# Designing an antibody Fv against a DUF2019 protein

Target, a DUF2019 domain-containing protein from Bacillota: MNKDMIELIEEFIENAIIHGKATYDGDYKRGNKAGDKLFEICQMMKENIGLAQNMLDILLCNDEPNVKIWACSIALDMGYKVIEVEKMLRKLSEMPEIGILGFDAKMILETMDKL

Starting Fv: VH: EVQLVESGGGLIQPGGSLRLSCAASGLTFEYQLMSWVRQAPGKGLEWVSVINGRGGTKYADSVKGRFTISRDNSKNTLYLQMNSLRAEDTAVYYCARYNLFEFSWGQGTLVTVSS VL: DIQMTQSPSSLSASVGDRVTITCQASQDIIKALNWYQQKPGKAPKLLIYDAFFRGTGVPSRFSGSGSGTDFTFTISSLQPEDIATYYCQQLFSKPWTFGQGTRLEIK

This is the structural model for those sequences.
């Protein structure tokens, strides 16, 4: 259980970093392959809420912008740690140096903000 | 898996009113950005309205003042109240959920406005 | 409002061909652009989000590129099941406008 969860967290982080880098370097072939893996992990998390919450407690603390964006999106979809997630997304949305990732954060915030 | 099922379409005379419903399942409804998109027969897609989890709304100019989007989180249901219907409102109306990584669409419900 | 100009309006191609559809925004939308496939009588399906990324379960023959105002959608090797109308949509600002669509047919 703990070893399996650790491997899933490491795989999530690795693929979220690759996926986010594609927005800067244009390597969408690698980015899309990483996205496929992320969707697979997200599906496992949807099927097991306890696993998802344990993973999110670690993933939300990661410093990489795209790890936070994917983790925040999953957390909001579950209604988990909503107040903390809102704060993280707002900080990310205000970072011009992360390009479309900042806009992705803003797009997720649309669920909560005045329109 | 996310499922969106529209209902409430039908034939109505110009000037009439109709309320569309969209029943959602497979998601935590209250944190979803929900939208209506319509398609007149043989024509392209037209965005109609959006509502967020905090009740914020926006409308296309063509429907402002006549249509009201709303949601009932206790029933996992999105609504579109359509008043003062016109012939040009004739369309298939799709319910859509905007998640940054996944967009889900219902199969649509037909509204025909004709004498 | 941001106008989305999609071209061509219709297109015929053979199985195995490379197909390219373009979409031009009336102002800079960065990469906030999605591509959808709509088969006859069906609801639209997301193919590409953020101009580049495939949605879940989308075959790798579908790809997107571009930024700013000029965007391209490509099918690398056309398959018979790709008969559909394709739409772009900008999500940079409301109203979230669509292009007019490109009807794709197999020769």
């Amino acid at each position: 259980m703990n070893k399996d969860m650790i491997e899933l967290i490491e795989e999530f982080i690795e693929n979220a970093i690759i996926h986010g880098k594609a927005t800067y370097d244009g390597d969408y072939k690698r980015g899309n392959k990483a996205g496929d893996k992320l969707f697979e992990i997200c599906q496992m998390m949807k099927e097991n809420i306890g696993l998802a919450q344990n993973m999110l407690d670690i993933l939300l603390c990661n410093d990489e912008p795209n790890v936070k964006i994917w983790a925040c999106s999953i957390a909001l979809d579950m209604g988990y740690k909503v107040i903390e997630v809102e704060k993280m997304l707002r900080k990310l949305s205000e970072m011009p140096e992360i390009g479309i990732l900042g806009f992705d954060a803003k797009m997720i915030l649309e669920t909560m903000d005045k329109l | 898996e996310v499922q969106l099922v529209e209902s409430g379409g039908g034939l109505i005379q110009p000037g009439g009113s109709l309320r569309l419903s969209c029943a959602a399942s497979g998601l935590t409804f209250e944190y979803q950005l929900m939208s209506w998109v319509r398609q007149a027969p043989g024509k392209g897609l037209e965005w109609v309205s959006v509502i967020n989890g905090r009740g914020g709304t926006k409308y296309a100019d063509s429907v402002k003042g006549r249509f009201t989007i709303s949601r009932d989180n206790s029933k996992n249901t999105l609504y579109l109240q359509m008043n003062s219907l016109r012939a040009e409102d004739t369309a298939v109306y799709y319910c859509a959920r905007y998640n940054l990584f996944e967009f889900s669409w219902g199969q649509g419900t037909l509204v025909t406005v004709s004498s | 409002d941001i106008q989305m100009t999609q071209s061509p309006s219709s297109l015929s191609a053979s199985v195995g061909d490379r197909v390219t559809i373009t979409c031009q925004a009336s102002q800079d939308i960065i990469k906030a652009l999605n591509w959808y496939q709509q088969k006859p009588g069906k609801a639209p399906k997301l193919l590409i989000y953020d101009a580049f990324f495939r949605g879940t379960g989308v075959p790798s023959r579908f790809s997107g590129s571009g930024s700013g105002t000029d965007f391209t959608f490509t099918i690398s090797s056309l398959q018979p099941e790709d008969i559909a109308t394709y739409y772009c949509q900008q999500l940079f600002s409301k109203p979230w406008t669509f292009g007019q669509g490109t009807r794709l047919e197999i020769k």

Binder residues carry H: (heavy chain) or L: (light chain), while target residues have no prefix. Numbering is sequential along each chain, not by an antibody scheme.

The site is mostly helical. The heavy chain meets Asp77, Glu86 and the stretch around Thr111, while the light chain faces His19, Tyr28 and Phe103. All structures and outcomes here are computed, with no binding measurements behind them. Each variant is made from and compared with the reference, the best design so far.

## Variant 1

Problem: What does H:Leu100Gln do in CDR-H3?

Solution: Predicted binding is about unchanged. Leucine rests against Asp104, Met107 and Ile108. Glutamine keeps Ile108, loses Met107 and hydrogen-bonds to Asp104, plausibly an even trade. Leucine stays.

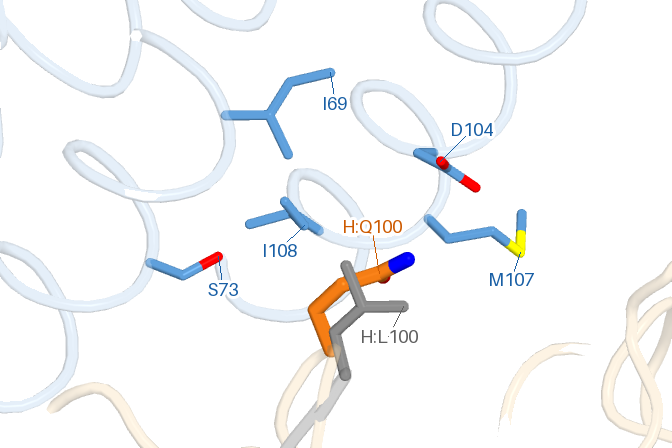
H:Leu100Gln, old side chain gray and new orange, with target residues including Asp104, Met107 and Ile108 in blue. Here and below, any dashes link polar atoms that lie close in one sampled model; the text follows the consensus of the predictions, so the two can differ.

## Variant 2

Problem: What follows from H:Leu100Ser with L:Leu91Thr in CDR-L3?

Solution: The pair is predicted to impair binding and is dropped. Serine keeps Ile108 and hydrogen-bonds to Ser73, but leaves Asp104 and Met107. Threonine only grazes Met107, where L:Leu91 rested. Reduced hydrophobic packing may be responsible, though neither mutation is isolated.

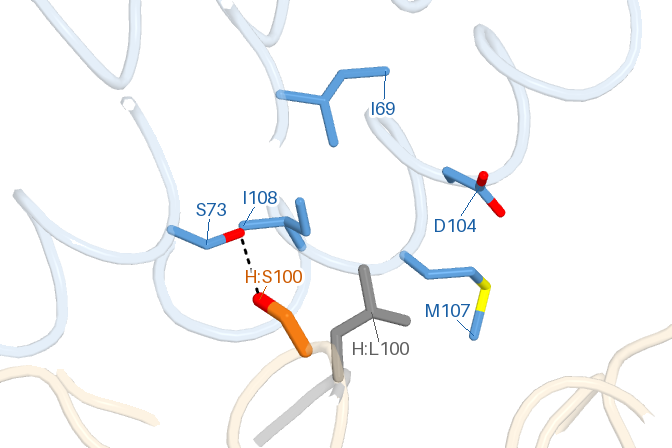
H:Leu100Ser with Ser73, Asp104, Met107 and Ile108.

## Variant 3

Problem: How do H:Gly53Ala and H:Arg54Lys fare together in CDR-H2?

Solution: This is a better predicted binder and becomes the reference. Alanine preserves the backbone hydrogen bond to Thr111 and adds packing there. Lysine keeps arginine's Glu86 salt bridge and Met112 packing, but not its hydrogen bond to the Met112 backbone. The added methyl may fill spare space, but the credit belongs to the pair.

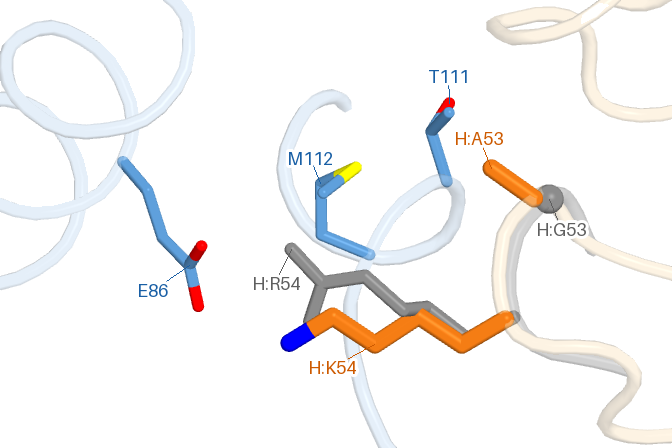
H:Gly53Ala and H:Arg54Lys with Glu86, Thr111 and Met112.

## Variant 4

Problem: What is the effect of L:Phe53Asn in CDR-L2?

Solution: The predicted effect is negative, so phenylalanine stays. Its ring lies across His19, Ala22, Thr23 and Gly31. Asparagine offers only a hydrogen bond to His19, while L:Tyr49 loses its own. A small amide apparently cannot replace broad contact with this helical surface.

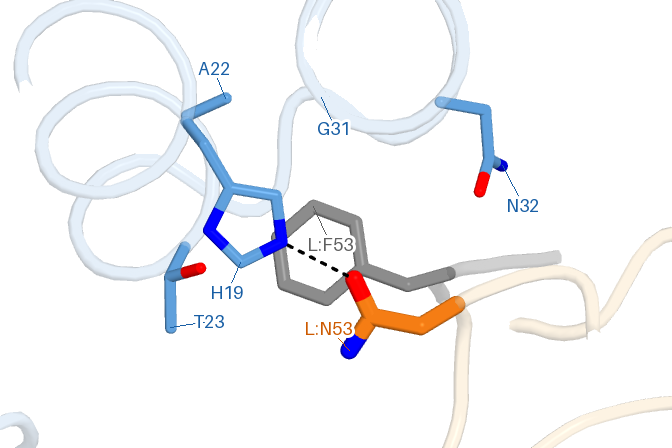
L:Phe53Asn with His19, Ala22, Thr23 and Gly31.

## Variant 5

Problem: What does the neighbouring mutation L:Phe52Ser do?

Solution: It is predicted to improve binding and joins the reference. Serine, like phenylalanine, touches Tyr28 and hydrogen-bonds through its backbone to Asn32. The ring seems dispensable, but the contacts do not explain the gain.

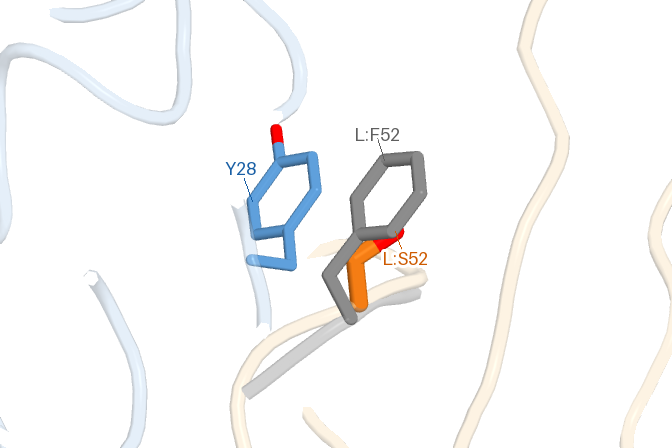
L:Phe52Ser beside Tyr28.

## Variant 6

Problem: How does H:Glu102Gln fare in CDR-H3?

Solution: The predicted effect is neutral, and glutamate stays. Its salt bridge to Lys46 gives way to a glancing contact. Perhaps the charge pair earns little beyond the cost of shedding water.

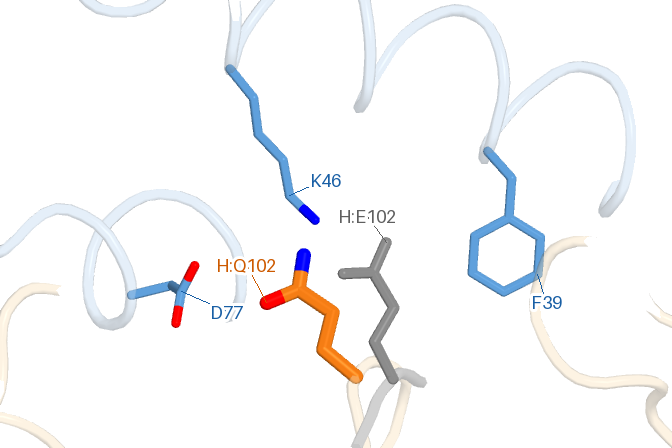
H:Glu102Gln with Phe39, Lys46 and Asp77.

## Variant 7

Problem: What happens with L:Leu91Val and L:Lys94Tyr in CDR-L3?

Solution: Predicted binding is similar, so neither is kept. Valine still reaches Met107, and tyrosine replaces the salt bridge to Glu110 with a hydrogen bond. Both target residues retain a chemically suitable partner, which may explain the tolerance.

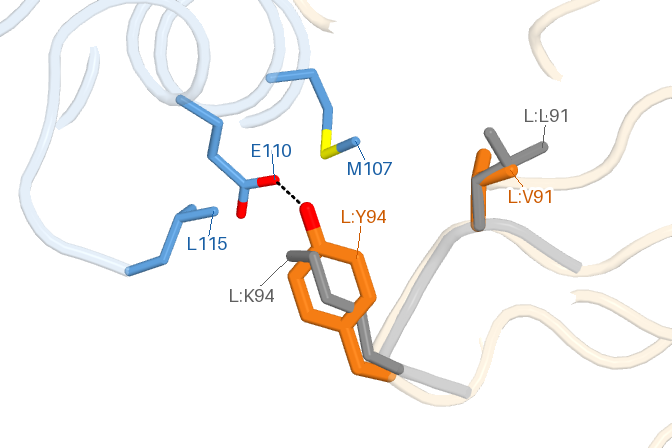
L:Leu91Val and L:Lys94Tyr with Met107, Glu110 and Leu115.

## Variant 8

Problem: What does H:Phe101Ser do in CDR-H3?

Solution: It makes a far poorer predicted binder and is discarded. Phenylalanine nestles against Phe39, Trp70 and Ser73, whereas serine reaches only Phe39. A small polar group probably leaves this aromatic patch underfilled, and new contacts elsewhere do not compensate.

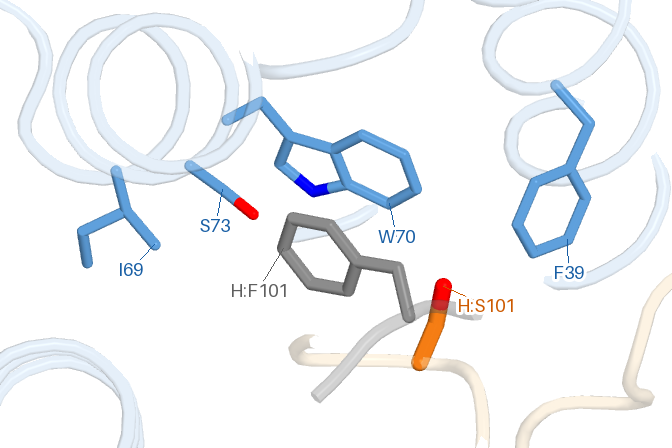
H:Phe101Ser with Phe39, Ile69, Trp70 and Ser73.

## Variant 9

Problem: How does H:Thr28Val in CDR-H1 combine with L:Leu91Val?

Solution: The result is a comparable predicted binder, and the reference stands. H:Val28 meets Met78 as the similarly shaped threonine did. L:Val91 only brushes Met107 and Phe103, while L:Ile30 gains contact with Phe103, possibly offsetting the looser fit.

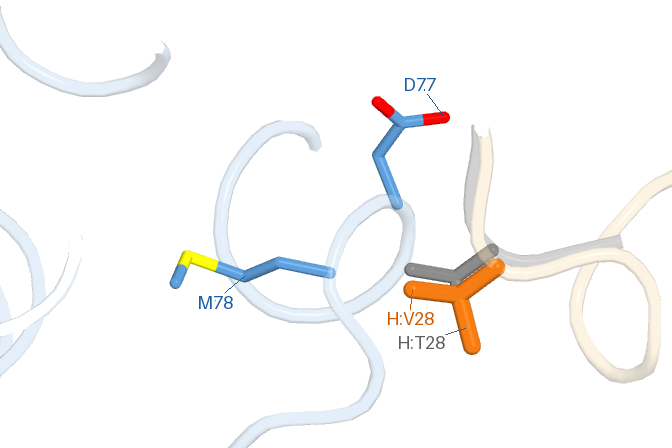
H:Thr28Val with Asp77 and Met78.

## Variant 10

Problem: What follows from L:Phe92Ser in CDR-L3?

Solution: Predicted binding holds about level, and the mutation is not kept. The ring's contact with Phe103 disappears and serine finds no lasting partner, although H:Leu33 picks up Thr111. This aromatic contact appears expendable.

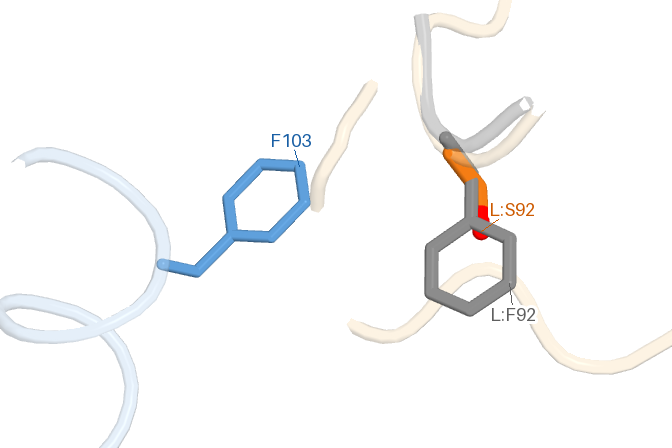
L:Phe92Ser beside Phe103.

## Variant 11

Problem: What if H:Glu102Gln accompanies L:Lys31Arg in CDR-L1?

Solution: The predicted effect is neutral, leaving the reference unchanged. Glutamine trades the Lys46 salt bridge for a hydrogen bond. Arginine keeps lysine's contact with Ile100 and adds packing and hydrogen bonding to Tyr28, without evident net benefit to the pair.

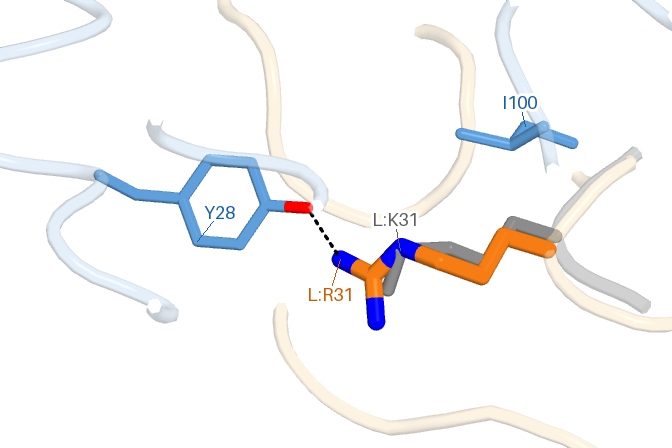
L:Lys31Arg with Tyr28 and Ile100.

## Variant 12

Problem: How does the framework mutation L:Tyr49His fare?

Solution: It is predicted to impair binding, so tyrosine stays. Tyrosine hydrogen-bonds to His19, whereas histidine makes no persistent target contact, probably because it is too short to span the gap.

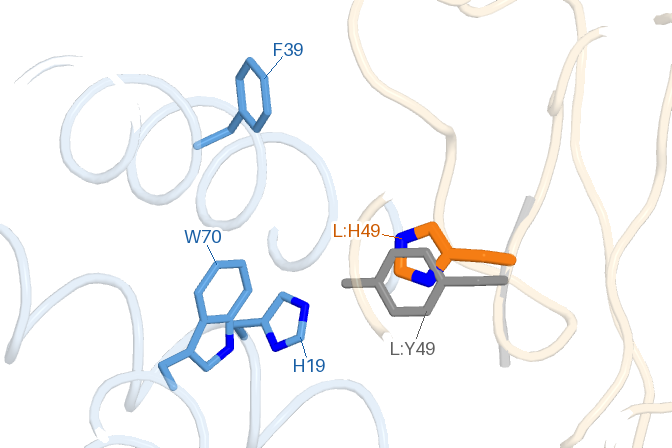
L:Tyr49His with His19, Phe39 and Trp70.

## Variant 13

Problem: What do H:Lys54Val and H:Phe101Val do together?

Solution: The predicted effect is strongly negative, and both are discarded. In the reference, lysine pairs with Glu86 and touches Met112, while phenylalanine meets Phe39, Trp70 and Ser73. The variant cannot be placed reliably on the target, so its contacts are unknown. Losing the ring is a plausible cause, given variant 8, but losing the charge may contribute.

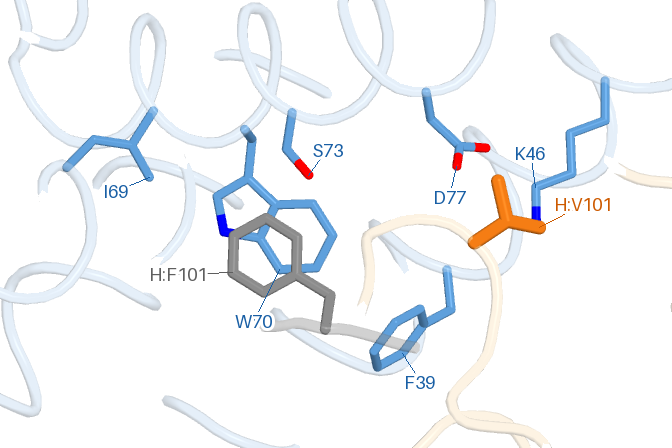
H:Phe101Val, overlaid on the reference pose, with Phe39, Trp70 and Ser73.

## Variant 14

Problem: What is the effect of L:Thr56Ile in CDR-L2?

Solution: Predicted binding hardly moves, and threonine stays. Both side chains lean on Phe39, suggesting that this contact needs neither the hydroxyl nor extra hydrophobic bulk.

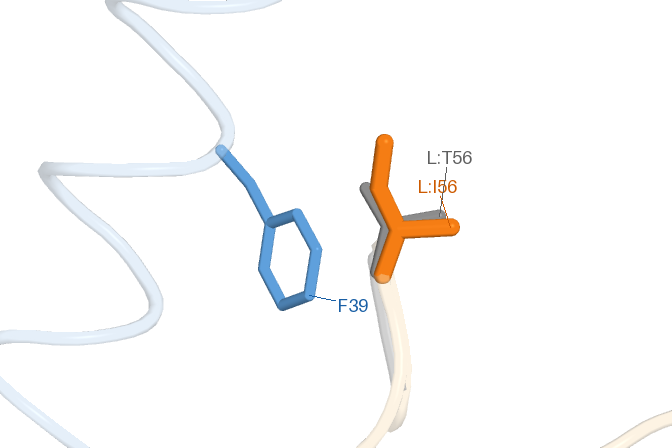
L:Thr56Ile beside Phe39.

## Variant 15

Problem: How does L:Phe53Gln fare?

Solution: It is predicted to impair binding severely and is dropped. The reference ring covers His19, Ala22, Thr23 and Tyr28. Glutamine touches and hydrogen-bonds to His19 alone. As with asparagine, a polar bond seems a poor exchange for that coverage.

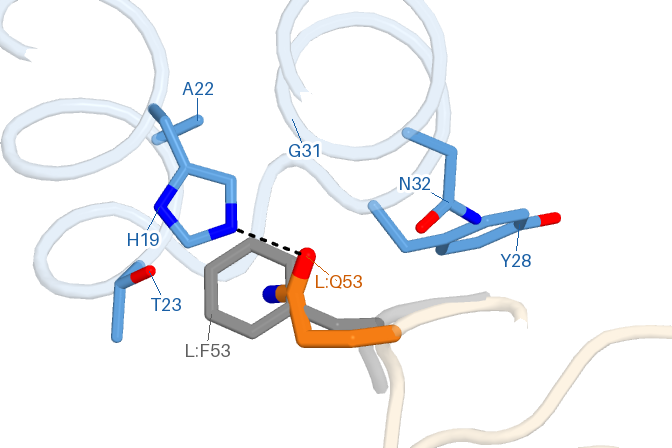
L:Phe53Gln with His19, Ala22, Thr23 and Tyr28.

## Variant 16

Problem: What happens with H:Glu102Ser and L:Phe53Met?

Solution: This is a much poorer predicted binder, and neither mutation is kept. Serine loses the Lys46 salt bridge, and methionine retains only His19 among the ring's partners. Earlier variants point to the missing ring as the likelier cause, though serine's share is untested.

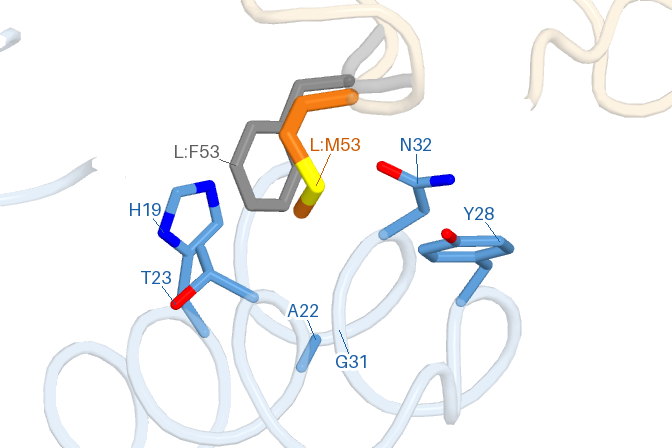
L:Phe53Met with His19, Ala22, Thr23 and Tyr28.

## What this target wants

The best design is variant 5, a better predicted binder than the start, carrying H:Gly53Ala, H:Arg54Lys and L:Phe52Ser.

Final Fv: VH: EVQLVESGGGLIQPGGSLRLSCAASGLTFEYQLMSWVRQAPGKGLEWVSVINAKGGTKYADSVKGRFTISRDNSKNTLYLQMNSLRAEDTAVYYCARYNLFEFSWGQGTLVTVSS VL: DIQMTQSPSSLSASVGDRVTITCQASQDIIKALNWYQQKPGKAPKLLIYDASFRGTGVPSRFSGSGSGTDFTFTISSLQPEDIATYYCQQLFSKPWTFGQGTRLEIK

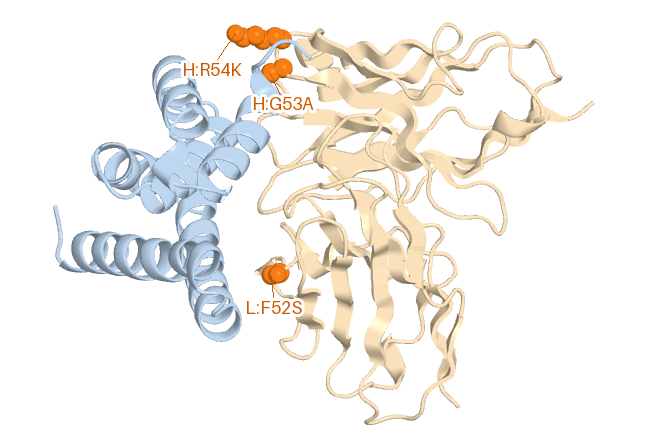
The final complex, target pale blue and binder pale orange, with side chains that differ from the start as orange spheres.

The predictions favor aromatic anchors: H:Phe101 against Phe39, Trp70 and Ser73, and L:Phe53 across His19, Ala22, Thr23 and Tyr28, with L:Tyr49 hydrogen-bonding to His19. They also favor the small L:Ser52 beside Tyr28, and H:Ala53 against Thr111 together with the positive H:Lys54 facing Glu86.

Predicted binding tolerates the substitutions tried at H:Thr28, L:Lys31, L:Thr56, L:Phe92 and L:Lys94, as well as valine at L:Leu91 and glutamine at H:Leu100 or H:Glu102. The predictions argue against making H:Leu100 and L:Leu91 small and polar together, shortening L:Tyr49 and, above all, replacing either anchor ring with a nonaromatic side chain.